Mutating a minibinder against a YhcH/YjgK/YiaL family protein

The target, a YhcH/YjgK/YiaL family protein from Bacillota: MFVGNISQYDKESRFLPEYIRPWIEKLVSLAKSDLQPGRHTFDTVNYMNVDVTETAPAGQRLMEAHRDYIDIQYVLDGEETIGWQPLCQAGPVVDDSRADSDAWFYNPDVAADTVIAMTPGTYAVFTPADGHRCLCAPDGQGKAIKKAILKIHV

The starting binder: MSKAEQAEALLEQAARELDVDRSEIEVPFGQRSSERGRLYVILDNRIIAIYLYRDGRFVKLWNRELPRRR

The two are predicted to dock like this:
């Protein structure tokens, strides 16, 4: 897992895996435009989802992980918190109904989460070893958010 | 069935299956909560059960063990 801010990317980039850096740079460049909601394909396996949705109380969000993709998550407008755990600490899968879309859901309990504040400019990298509870409301009240989620095939 | 109608119908079934008062639970509906027919049952601001709406039916995928005091 890596969390950074685009305003200091020149200080961060050499410490990121080489295969991730071009994708963060692409995301930052695209985020300067008015990105339309929906899926944006880059090649046969890599794509970006632009979501316009709402946050919810963290107790109403499941932790998720992806087995074949790395997530690069970026807030375009609004804010969220993301609860993080090493996947080995997330307990058993509680919902595999999205396994055909490479989404596996874990642990409804938030007590062990490391809480990551996500505001415009913050980017977060989640590997298949990272459990992430996205779209949590920082103050417990659901609010609108626009975010980009870049999916990089492993 | 609309996402709102699914949530209303699930409240009756979930209250019965989980043996809880319908007035104590909620089923939020929105883009995330009803995506691909997934529905969450909330009690005291936490998920206590997960259902899948499929082929006109609600199938329970998971539920929390709840203490009973009646």
């Amino acid at each position: 897992m890596f969390v950074g801010n685009i305003s200091q990317y020149d200080k961060e980039s050499r410490f990121l895996p080489e295969y991730i850096r071009p994708w963060i740079e692409k995301l930052v460049s695209l985020a300067k435009s008015d990105l339309q909601p929906g899926r944006h394909t880059f090649d046969t396996v890599n794509y970006m989802n632009v979501d316009v949705t709402e946050t919810a109380p963290a107790g109403q969000r499941l932790m998720e992980a992806h087995r074949d993709y790395i997530d690069i998550q970026y807030v375009l407008d609004g804010e969220e918190t993301i609860g993080w755990q090493p996947l080995c600490q997330a307990g058993p899968v509680v919902d595999d109904s999205r396994a055909d879309s490479d989404a596996w859901f874990y642990n409804p309990d938030v007590a062990a989460d490391t809480v990551i504040a996500m505001t415009p400019g913050t980017y977060a990298v989640f590997t298949p070893a990272d459990g992430h509870r996205c779209l949590c409301a920082p103050d417990g009240q659901g609010k609108a958010i626009k975010k980009a989620i870049l999916k990089i095939h492993v | 069935m609309s996402k709102a109608e699914q949530a209303e119908a699930l409240l009756e079934q979930a209250a019965r299956e989980l043996d809880v008062d319908r007035s104590e639970i909620e089923v939020p509906f929105g883009q995330r909560s009803s995506e691909r027919g997934r529905l969450y049952v909330i009690l005291d601001n936490r998920i206590i059960a997960i259902y899948l709406y499929r082929d006109g039916r609600f199938v329970k995928l998971w539920n929390r063990e709840l203490p009973r005091r009646r």

Every structure and binding effect described here is a computational prediction, not a measurement.

1. Q: What does the binder mutation Q31L do to the starting design? A: It is predicted to be tolerated, with about the same result. Neither glutamine nor leucine makes steady contact with the target from this loop position. Elsewhere, binder R38 gains a salt bridge to target D96 while binder R32 loses one to target D51, among other shifts. The starting design remains the incumbent, the best so far.

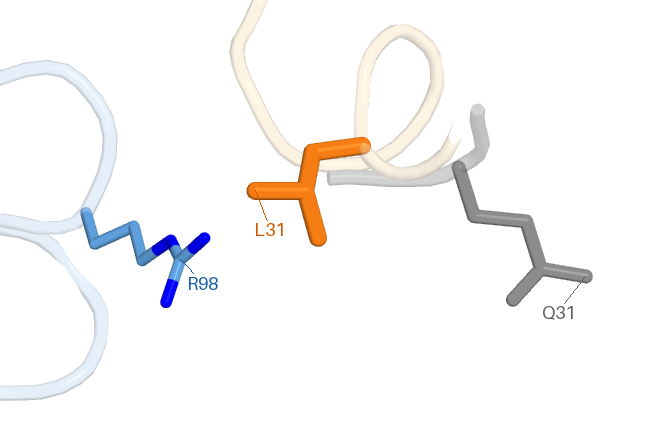
Q31L near target R98, with the old binder laid onto the new pose, the old side chain gray, the new one orange and target residues blue. These views use one predicted model apiece and draw its polar contacts as dashes; only those that persist from model to model count as bonds in the text.

2. Q: How does the binder fare with I42L and I47N together? A: Computed binding goes down. In the incumbent, I42 on strand 2 rests against target Q60, while I47 on strand 3 packs against target Q60, L62 and P108 and shares a backbone hydrogen bond with G59. The new design has no reliable placement. Polar asparagine may suit that partly hydrophobic patch poorly, but either mutation could be responsible, and neither is kept.

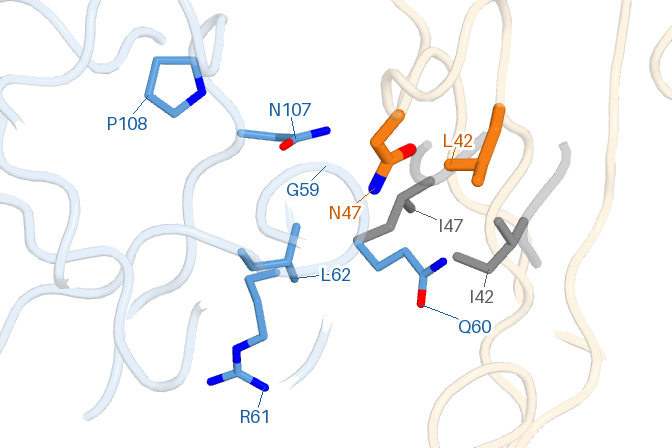
I47N and I42L, with target G59, Q60, R61, L62, N107 and P108.

3. Q: What follows from P28A, on the binder's first strand? A: This mutation is predicted to be advantageous. Proline had no steady target contact, and alanine only grazes target Q60. More changes in the following loop: binder R32 gains a salt bridge to target E64, and binder E35 pairs with target R61 and packs against F105, although binder R36 and R38 lose some contacts. Removing proline's backbone constraint may let the loop settle differently. This design becomes the incumbent.

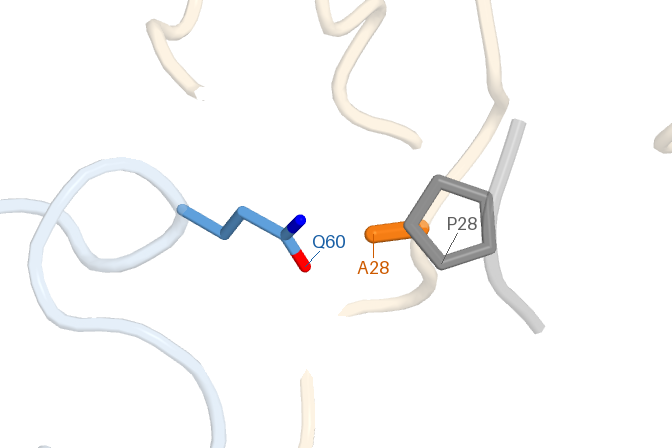
P28A beside target Q60.

4. Q: What happens with R36Y in the binder's loop? A: The design comes out far behind in the prediction. The arginine only brushed target R98, and with tyrosine the model cannot place the binder confidently. So faint a contact does not explain so large a loss. R36 stays.

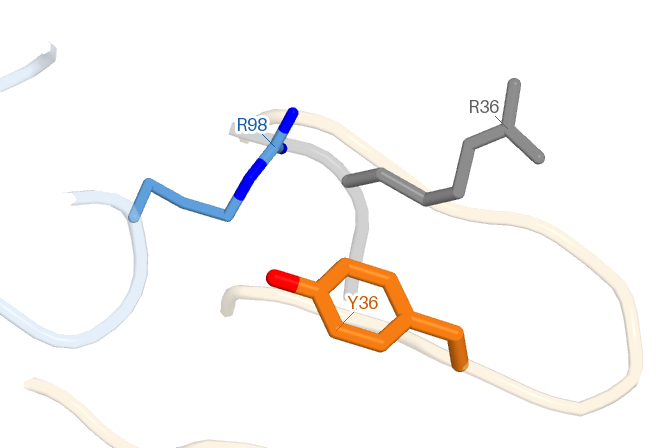
R36Y near target R98, with the variant laid onto the earlier design's pose.

5. Q: Where do A28P and Q31Y leave the binder? A: Computed binding falls, and the pose becomes uncertain. In the incumbent, A28 lightly touches target Q60, while Q31 now hydrogen-bonds through its backbone to target T53 and also bonds to the backbone of target E54. Restoring proline may undo the earlier gain, and tyrosine may be too bulky, but this design cannot separate the two. Both are dropped.

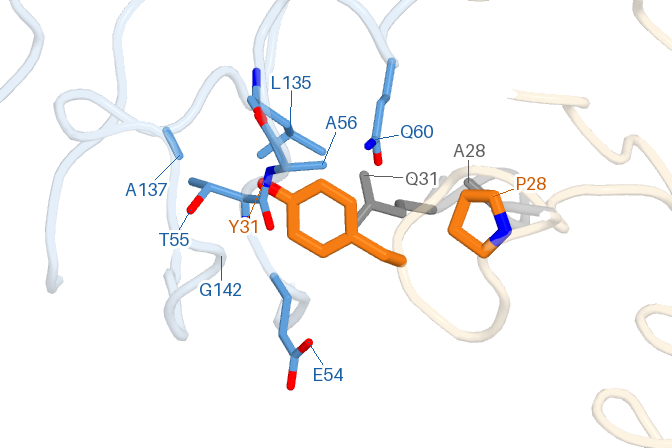
Q31Y and A28P laid onto the earlier design's pose, with target E54, T55, A56, Q60 and L135.

6. Q: What is the effect of E35G in the binder's loop? A: It is predicted to be damaging. Glutamate formed a salt bridge with target R61 and lay against target F105; the glycine design has no dependable pose. Glycine can supply neither charge nor side-chain packing, and it makes a loop more flexible, any of which could contribute. The incumbent keeps E35.

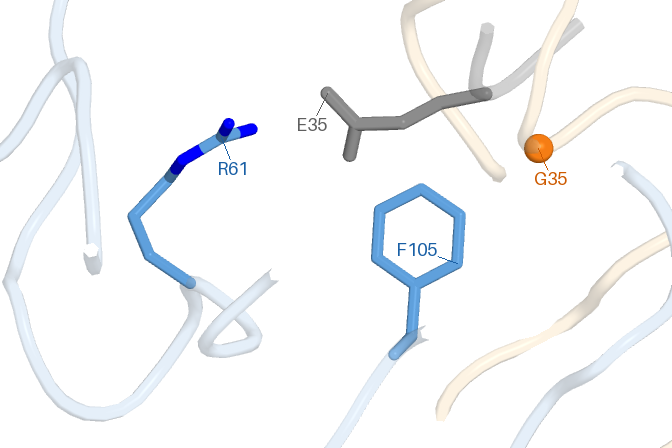
E35G with target R61 and F105.

7. Q: How do Q31E and I50L compare with the incumbent? A: The pair comes out behind in the prediction. Binder Q31 bonded to target T53 and E54, whereas glutamate holds no steady contact, perhaps because its charge is unwelcome near acidic E54. On strand 3, I50 packed against target L62 and V94, but leucine reaches only L62. Binder E35 also loses its packing against target F105. With losses at both mutated sites, the blame cannot be assigned, and neither mutation is kept.

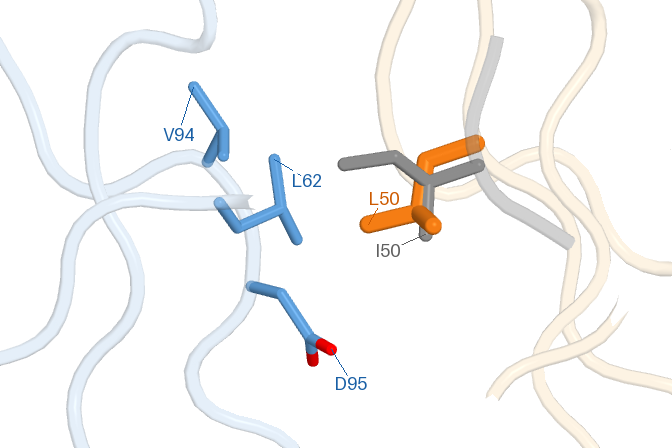
I50L with target L62, V94 and D95.

8. Q: What do Q31L and S33P do together in the binder's loop? A: Computed binding goes up by a large margin. L31 keeps the backbone hydrogen bond to target T53, gives up glutamine's bond to E54, and packs against target T55, R61 and L135. Serine 33 grazed target R98, and proline grazes both R98 and D51. Binder A28 now packs against target Q60 too.

Leucine plausibly suits the nonpolar parts of its new neighbours, and proline may steady the loop. Q31L alone made little difference in design 1, but that binder still had P28, so the credit here stays with the pair. Both enter the incumbent.

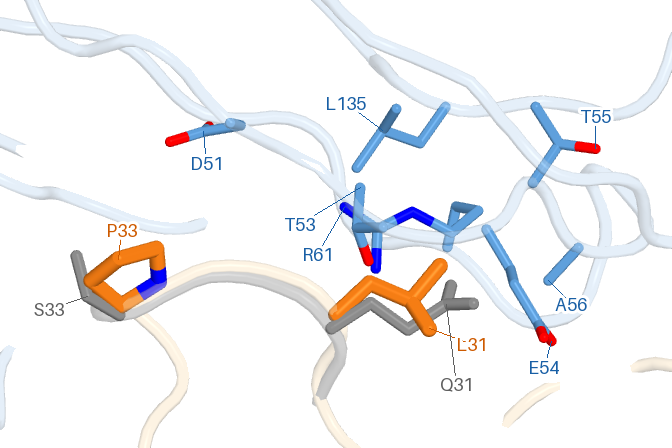
Q31L and S33P, with target D51, T53, E54, T55, R61 and L135.

9. Q: What comes of I42L with R46K? A: The combination is predicted to be damaging. Leucine 42 packs against target Q60, as isoleucine did. On strand 3, R46 lightly touched target G59 and D109, and lysine brushes only G59. Binder A28 loses its packing against target Q60. Even these conservative swaps may shift how the strands sit, though which one matters is unresolved. The incumbent stands.

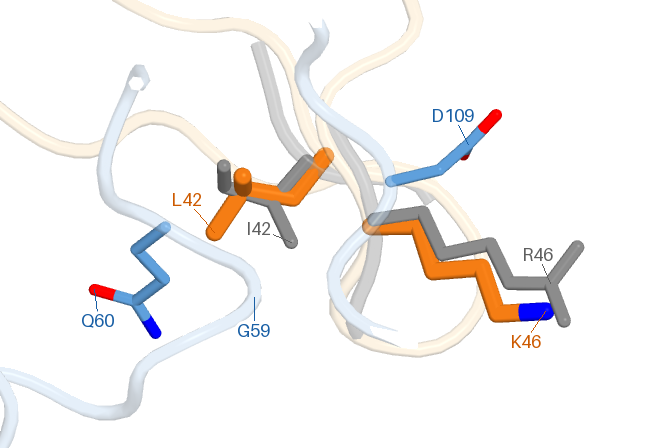
I42L and R46K, with target G59, Q60 and D109.

10. Q: How does the binder respond to R38H and I47R? A: Computed binding drops sharply, and no trustworthy pose emerges. On strand 2, R38 had a salt bridge to target D95 and a hydrogen bond to S97, and packed against R98 despite their like charges. I47 lay against target Q60, R61, L62 and P108. Shorter, mostly neutral histidine is unlikely to keep the salt bridge, and arginine at 47 would bring a positive charge near target R61. Either could hurt, and both are discarded.

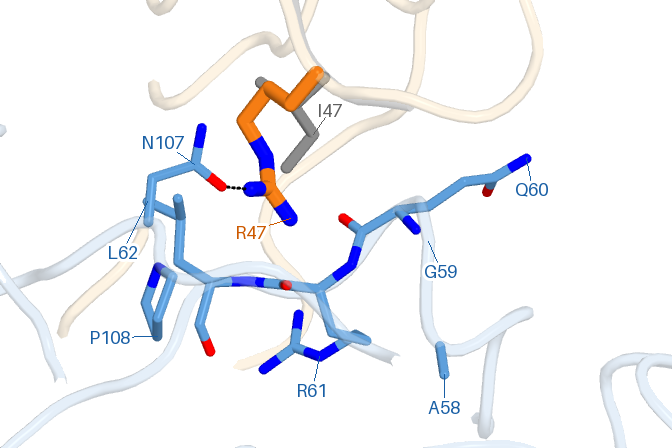
I47R with target G59, Q60, R61, L62, N107 and P108.

11. Q: What does R32N change in the binder's loop? A: It is predicted to be tolerated, leaving the design about level with the incumbent. Arginine formed salt bridges with target D51 and E64 and packed against L135; asparagine merely skims these and R61. The bridges apparently add little net benefit, perhaps because charged groups must shed water to pair. The incumbent is unchanged.

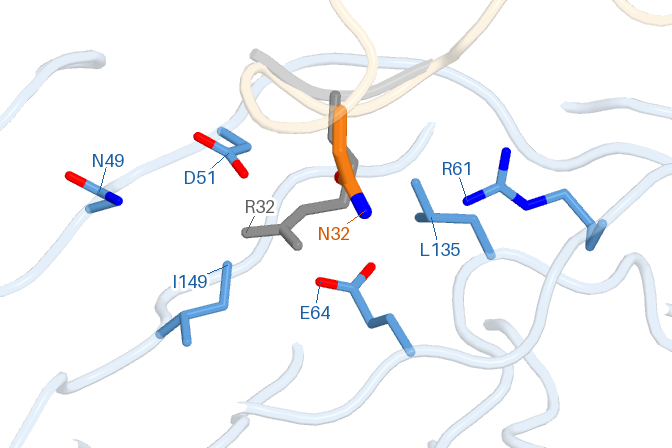
R32N with target D51, R61, E64 and L135.

12. Q: What is the result of I42F on the binder's second strand? A: The prediction puts this design far behind. Phenylalanine still packs against target Q60, but packing is lost between binder A28 and target Q60, binder L31 and target T55, and binder I50 and target V94. The larger ring seems to displace the binder enough to loosen several parts of the interface. I42 is retained.

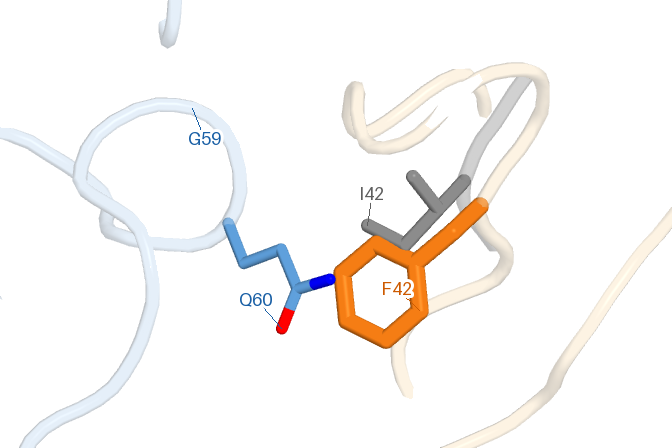
I42F with target G59 and Q60.

13. Q: How does I47F fare on the third strand? A: It is predicted to be strongly damaging. Like isoleucine, phenylalanine packs against target Q60, R61 and L62. It adds packing against G59 and N107, but loses P108 and the backbone hydrogen bond with G59. The ring may be too large to let the two backbones meet, so the incumbent keeps isoleucine.

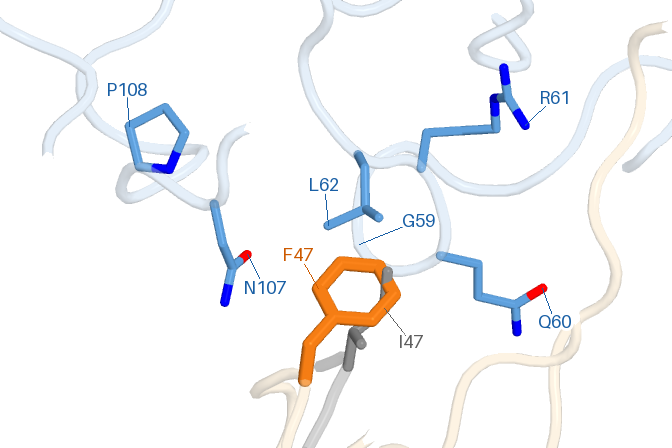
I47F with target G59, Q60, R61, L62, N107 and P108.

14. Q: And what about I47T? A: Computed binding goes down steeply. Threonine preserves the backbone hydrogen bond with target G59 and adds another bond to that residue's backbone, yet isoleucine's packing against target Q60, R61, L62 and P108 disappears. Binder L31 also loses target T55. Taken with design 13, this suggests that the site needs a hydrophobic side chain of suitable size and shape, which extra hydrogen bonding does not replace. I47 stays.

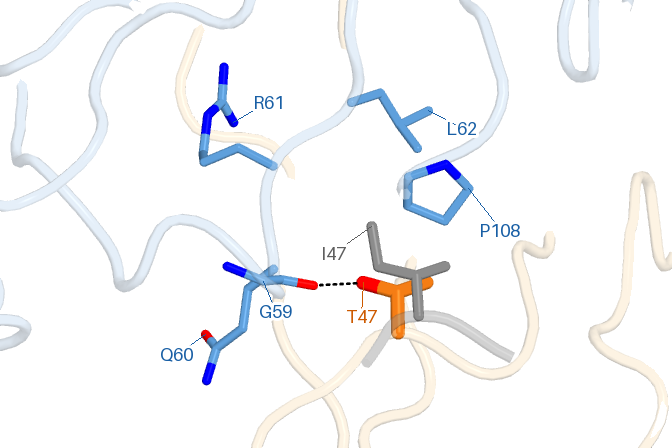
I47T with target G59, Q60, R61, L62 and P108.

15. Q: What does P33R do in the binder's loop? A: Computed binding hardly moves. Proline lightly touched target D51 and R98, and arginine just brushes R98. Proline's rigidity therefore seems dispensable, which hints that L31 mattered more in design 8, although serine is not retested here. The incumbent carries on with P33.

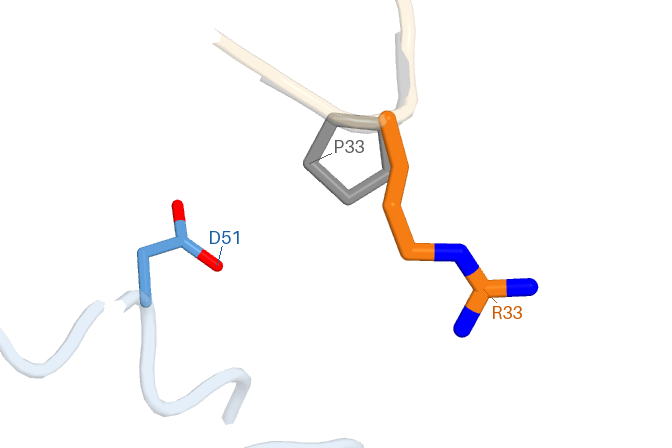
P33R near target D51.

16. Q: How does R32L compare with the incumbent? A: It comes out ahead in the prediction. Leucine gives up arginine's salt bridges to target D51 and E64, keeps the packing against L135 and now packs against D51. Asparagine lost the same bridges with little effect but gained no firm packing, so nonpolar contact without a charge to bury is a plausible reason for the gain. This design becomes the incumbent.

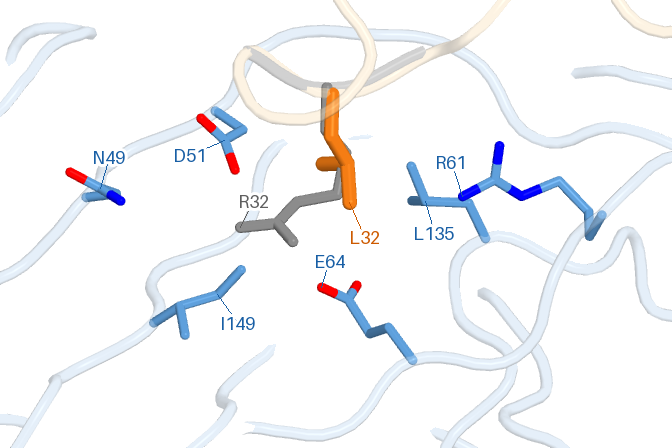
R32L with target D51, R61, E64 and L135.

The best design overall carries P28A, Q31L, R32L and S33P, and comes out far ahead of the start in the prediction, with a confidently modelled interface.

Its sequence is: MSKAEQAEALLEQAARELDVDRSEIEVAFGLLPSERGRLYVILDNRIIAIYLYRDGRFVKLWNRELPRRR

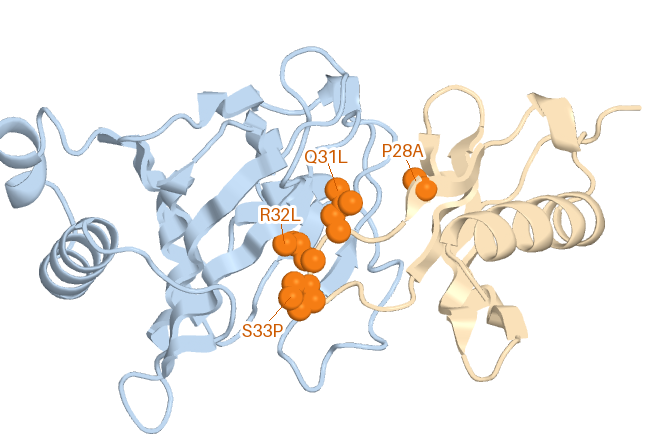
The whole final complex, with the target pale blue, the binder pale orange and side chains that differ from the start as orange spheres.

What does this target want from a binder? The predictions favor medium-sized aliphatic side chains on two patches. Around target L135, binder L31 also covers target T55 and R61, and binder L32 lies against target D51. Around target Q60 and L62, the binder's strands supply I42, I47 and I50, the last reaching target V94. Alanine is favored over proline at binder position 28, beside target Q60. Binder Y40 and W62 add packing against target L62 and V94 respectively, but neither was varied.

Among charged residues, the predictions favor keeping binder E35 against target R61 and F105, and binder R36, whose backbone bonds to target R98 in the final model. Binder R38 and R46 pair with target D95 and D109 there, though neither was mutated alone. Binder position 32 does not appear to need its charge, and position 33 accepts proline or arginine.

The clearest things to avoid, according to the predictions, are phenylalanine at binder position 42 or 47, threonine at 47, tyrosine at 36 and glycine at 35.